Scientist: The target is a NUDIX domain-containing protein from an Actinomycetes bacterium.

Target sequence: MIAAVVVSDEFRAADSNRAVPRSHSMRESCMRSFRVGGGLIVVDNRLLLAANRRKHGAIEWTPPGGVIDNGESVRMGITREVREETGLHVAEWHECHYTVSVEAPDMGWTMSVESWFSPAAAGEIALEDPDGIVEQALFVDLDKVEGLLVESPMWVRVPLMAWINGGMGPAGDFSFRLIGSDRSTARVEQISR

Starting minibinder: RSLSEFYLFLLTAYDDYTADEAVSLYKKHGDPDDEIFLEMASLFLRFLFGKEKGEEVLRRVRQ

Colleague: The structures and outcomes we discuss are computed, not measured, and real binding may differ.

Scientist: In the binder's first helix, F6 rests on target V67, W109 and M111. Binder Y17 touches target K55, and M40 touches target F34. Would F6D+Y17D+M40F be preferred over the starting design?

Colleague: No, the start is predicted to bind far better and remains the reference. The variant finds no reliable placement. Trading two aromatic rings for charges may cost packing, but the three effects can't be separated.

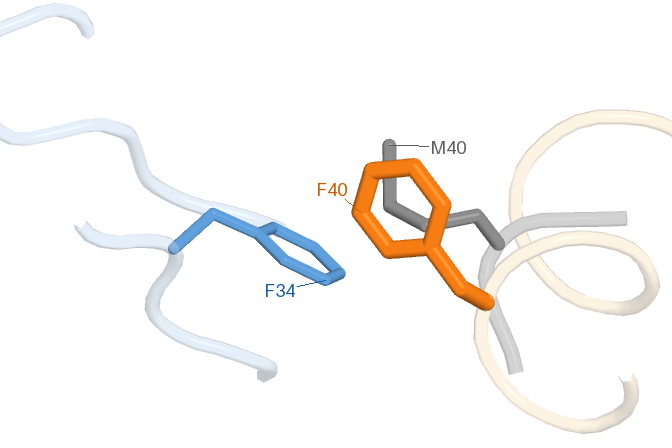
M40F beside target F34, with the old side chain gray, the new one orange and the target blue. Only one of the repeated predictions is pictured each time, with dashes for its possible hydrogen bonds; the description keeps to bonds found in a majority of the models.

Scientist: Binder L3 has no steady contact, and Y7 leans on target M1. Is L3I+Y7A expected to increase affinity?

Colleague: Yes, an increase is expected, making this the reference. I3 still has no steady partner, while A7 meets target A4. Binder K28, H29 and I36 gain contacts with target D131, G132 and V67, respectively. Removing the bulky tyrosine may let the binder settle closer.

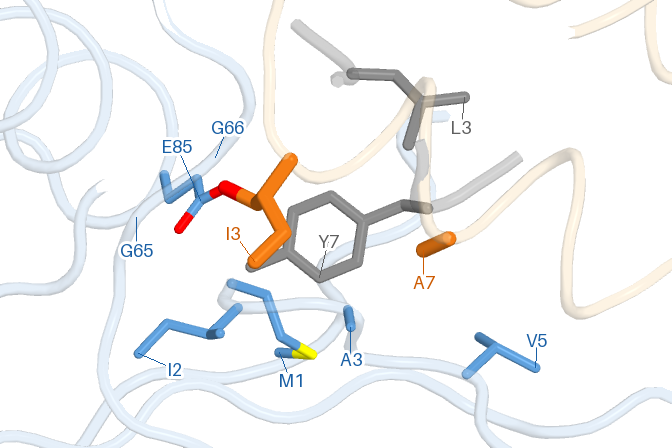
Y7A and L3I near target M1, I2, A3 and V5.

Scientist: Binder L43, in the third helix, touches target R32, F34 and W109, and F6 covers the hydrophobic patch around target V67. Estimate whether F6Y+L43M improves, impairs or maintains binding.

Colleague: It likely impairs it severely, leaving no convincing pose. Burying a hydroxyl may be costly, or flexible methionine may fit less well than leucine.

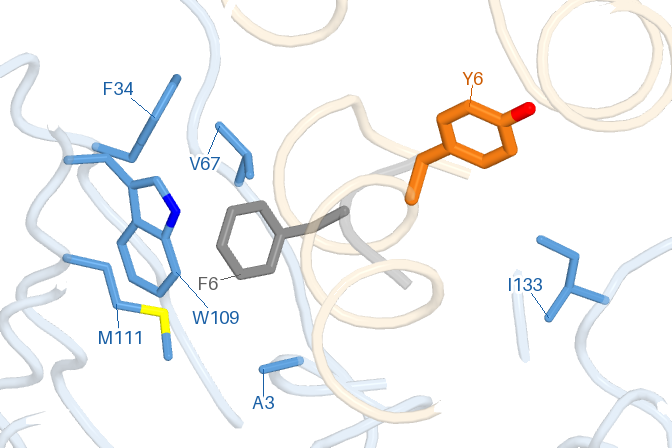
F6Y among target F34, V67, W109 and M111.

Scientist: Binder E39 forms a salt bridge with target R32, and F44 lies against target M107 and W109. Does E39A+F44M retain less affinity than the reference?

Colleague: Yes, far less is predicted, and its placement is uncertain. Alanine cannot balance the arginine's charge, which may matter, though a ring is lost at the same time.

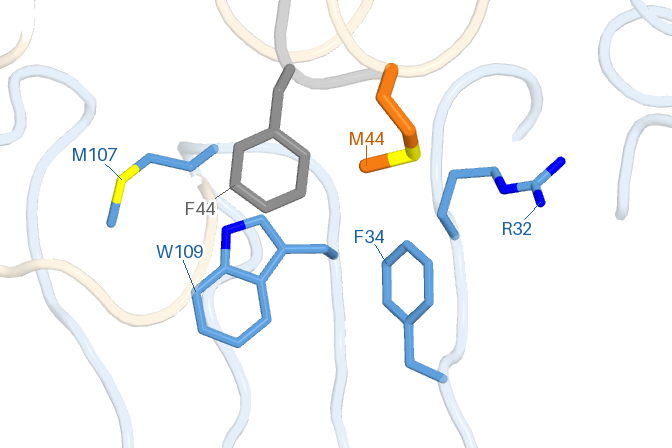
F44M near target R32, F34, M107 and W109.

Scientist: Binder Y14 contacts target V7 and A186, while F47 sits against target M107, S181 and D182. How would Y14F+F47I change the interaction?

Colleague: It is predicted to weaken it greatly, with no dependable pose. Branched isoleucine may be a poor substitute for the flat ring, although the missing tyrosine hydroxyl could also contribute.

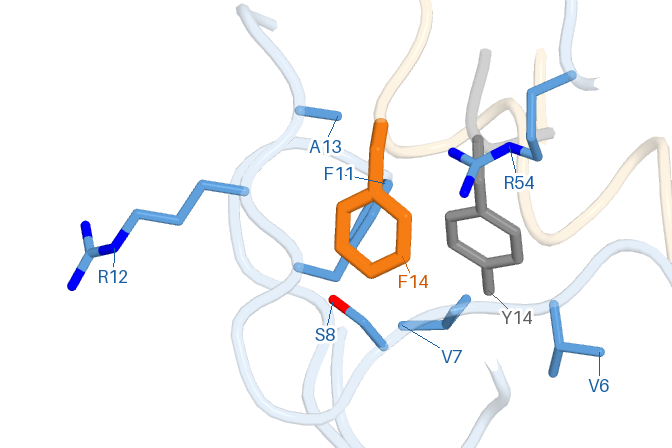
Y14F near target V6, V7, F11 and R54.

Scientist: Binder S2 grazes target E84. In the loop after the first helix, D15 forms a salt bridge with target R54 and a hydrogen bond to the target's K55 backbone. Would S2A+D15G be preferred?

Colleague: No, neither is predicted to bind better, so the reference stays. The binder shifts, A2 has no steady contact, and the backbones of G15 and Y14 hydrogen-bond to target R183 and R54, respectively. These bonds may offset the lost salt bridge.

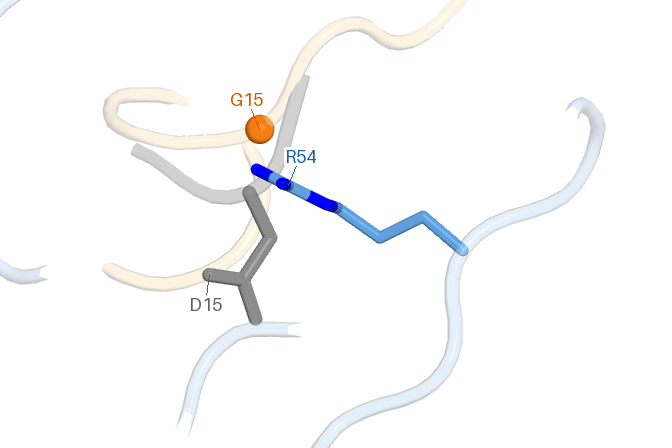
D15G beside target R54.

Scientist: Binder E21, in the second helix, forms a salt bridge with target K55, and L48 touches target R183. Is E21Q+L48R expected to increase affinity?

Colleague: Yes, an increase is expected, and this becomes the reference. Q21 only brushes K55, and R48 lies against R183 despite their like charges, so these contacts don't explain the gain. It may come from a shift that lets the binder's A13 and D15 backbones hydrogen-bond to R183.

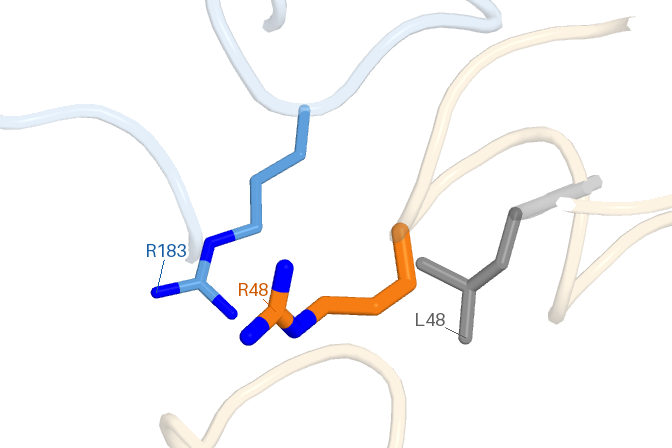
L48R beside target R183.

Scientist: Binder Y14 now touches target V5 and V6, with its backbone bonded to target R54 and R183. R48 also adjoins R183. Estimate the effect of Y14Q+R48W on binding.

Colleague: It likely impairs it badly, and no trustworthy pose emerges. Polar glutamine may poorly replace a ring against valines, or tryptophan may crowd R183.

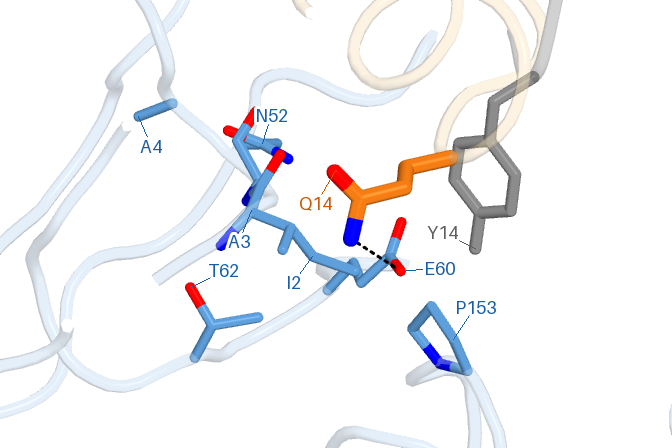
Y14Q near target I2, A3, N52 and P153.

Scientist: Binder E39 still pairs with target R32, and F44 with target M107 and W109. Does E39N+F44L retain less affinity?

Colleague: Yes, much less is predicted, with no settled placement. Both designs that neutralize E39 fare poorly, suggesting R32 favors an acidic partner, but both also replace F44.

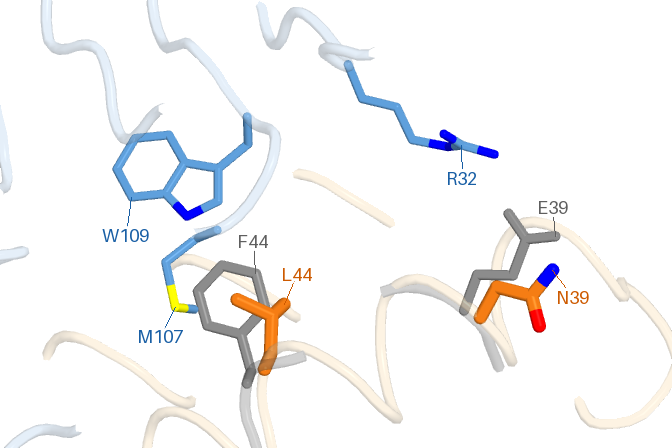
F44L and E39N near target R32, M107 and W109.

Scientist: Binder F6 now contacts target F34, V67, W109 and M111, and L43 contacts target M107. How would F6Y+L43R change the interaction?

Colleague: It would be expected to weaken it sharply, leaving the pose in doubt. Tyrosine may again fit badly, or arginine may be unwelcome beside hydrophobic M107.

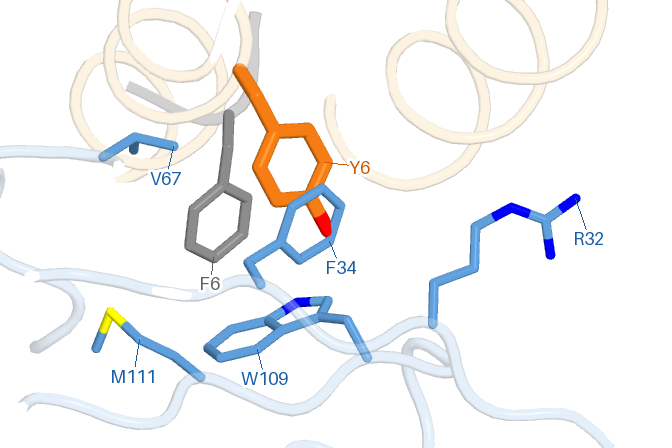
F6Y among target R32, F34, V67, W109 and M111.

Scientist: With binder F6 on that same patch and Y14 against target V5 and V6, would F6D+Y14F be preferred over the reference?

Colleague: Yes, it is predicted to bind better and takes over as the reference. The binder moves: D6 forms a salt bridge with target R32, F14 lies against target W109 and W155, and binder F9 and L10 cover target F34. Phenylalanine plausibly suits those tryptophans, taking over some of F6's packing. Both mutations appeared earlier in losing designs, so context seems to matter.

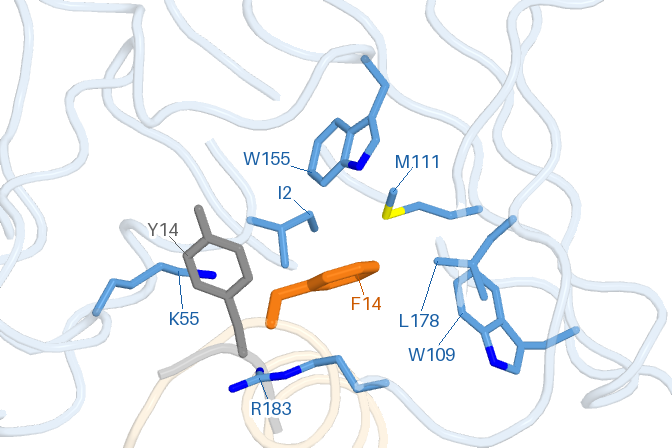
Y14F among target W109, M111, W155 and L178.

Scientist: Binder I36 skims target R32. F47 contacts target M107, L178, S181, D182, R183 and A186, and shares a backbone hydrogen bond with R183. Is I36V+F47A expected to increase affinity?

Colleague: No, a large decrease is expected, without a credible pose. Alanine cannot fill the ring's space, which seems a likelier cause than trimming the peripheral I36.

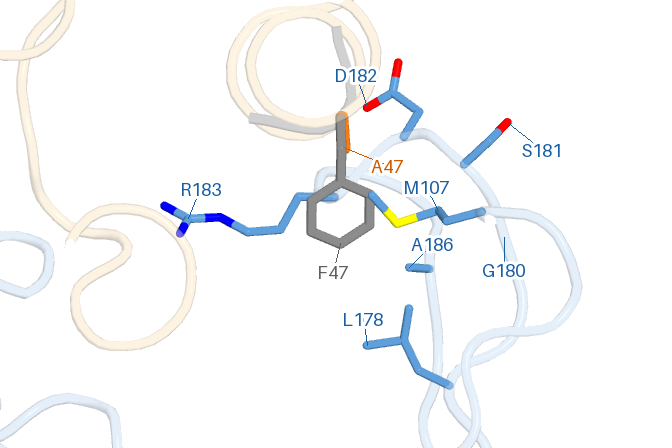
F47A near target M107, L178, S181, D182 and R183.

Scientist: Binder A7 touches target V67, and F14 rests on target W109 and W155. Estimate how A7I+F14E affects binding.

Colleague: It likely impairs it heavily, and the binder has no clear placement. Glutamate would bring a charge to an aromatic surface, and isoleucine may be too bulky at position 7.

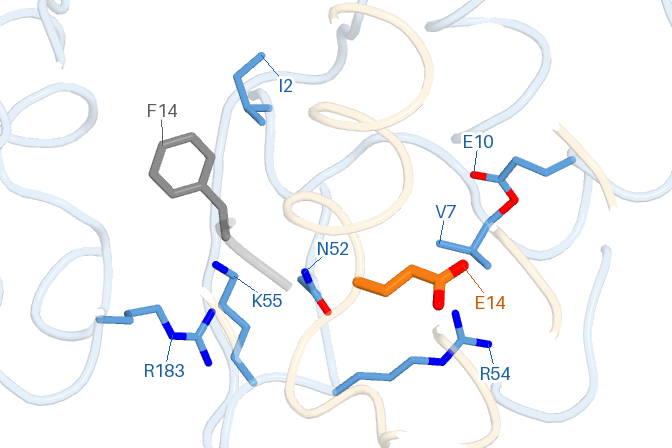
F14E near target N52, R54, K55 and R183.

Scientist: Binder D15 hydrogen-bonds to target N52 and, through its backbone, to target R183. L43 touches target M107, and F44 touches target F34, M107 and W109. Does D15G+L43V+F44M retain less affinity?

Colleague: No, it is predicted to hold more, so it becomes the reference. G15 keeps the R183 bond, V43 keeps M107, and M44 keeps F34 and W109. As the pose shifts, binder D16 gains a salt bridge with target R54, and the F14 backbone bonds to R183. Glycine may free the loop to make these contacts, though no single mutation can take the credit. F44M is tolerated here, which casts more suspicion on E39A earlier.

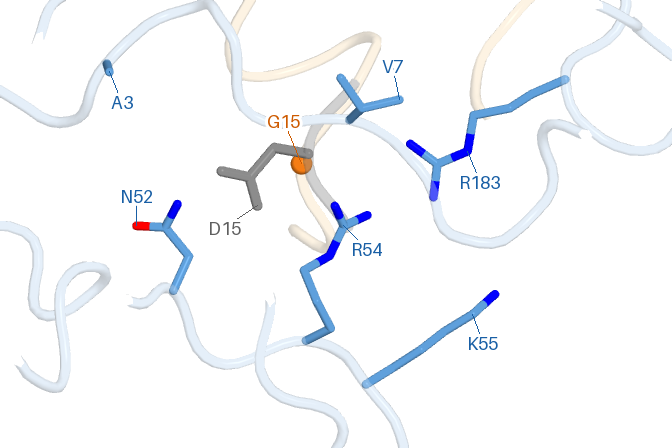
D15G near target N52, R54, K55 and R183.

Scientist: Binder G15 bonds to target R183 through its backbone, and F47 nestles among target F11, M107, L178 and S181 to R183. How would G15D+F47T change the interaction?

Colleague: It is predicted to weaken it drastically, with no reliable pose. Aspartate was tolerated at position 15 before, so small, polar threonine is the likelier cause.

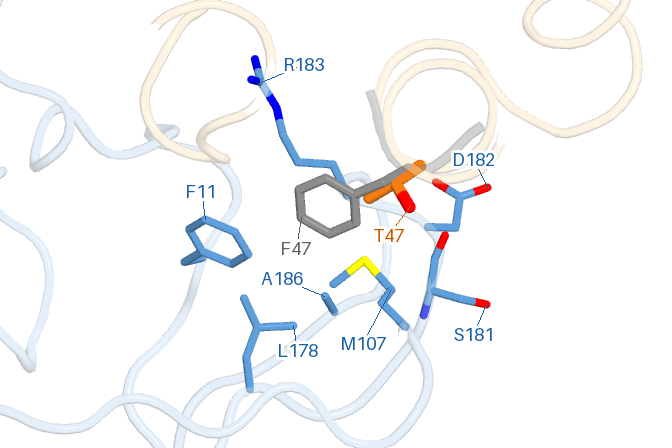
F47T near target F11, M107, L178 and R183.

Scientist: Which design is best overall?

Colleague: The one carrying L3I+F6D+Y7A+Y14F+D15G+E21Q+L43V+F44M+L48R. It has a confidently modelled interface and is predicted to bind far better than the start.

Final sequence: RSISEDALFLLTAFGDYTADQAVSLYKKHGDPDDEIFLEMASVMLRFRFGKEKGEEVLRRVRQ

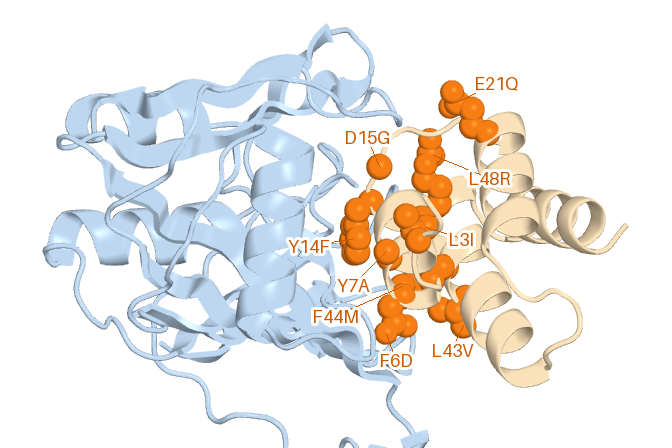
The final complex, with the target pale blue, the binder pale orange and side chains that differ from the start as orange spheres.

Scientist: What does this target want from a binder?

Colleague: The predictions favor two aromatic anchors: binder F14 against target F11, W109, W155 and L178, and binder F47 against target M107 and the stretch from L178 to R183. Hydrophobic side chains at binder positions 9, 10, 43 and 44 cover target F34, M107 and W109, with a small alanine at 7 beside target V67.

They also favor acidic partners for the target's arginines, with binder D6 meeting R32 and binder D16 meeting R54 and R183. Binder R1 pairs with target D69 and E84. The backbone of binder residues 13 to 15 hydrogen-bonds to R183, and glycine suits position 15.

They disfavor designs with a polar, nonaromatic residue at 14, tyrosine at 6, a neutral residue at 39, or isoleucine, alanine or threonine at 47. Each of those comes with another mutation, so the individual cautions remain inferences.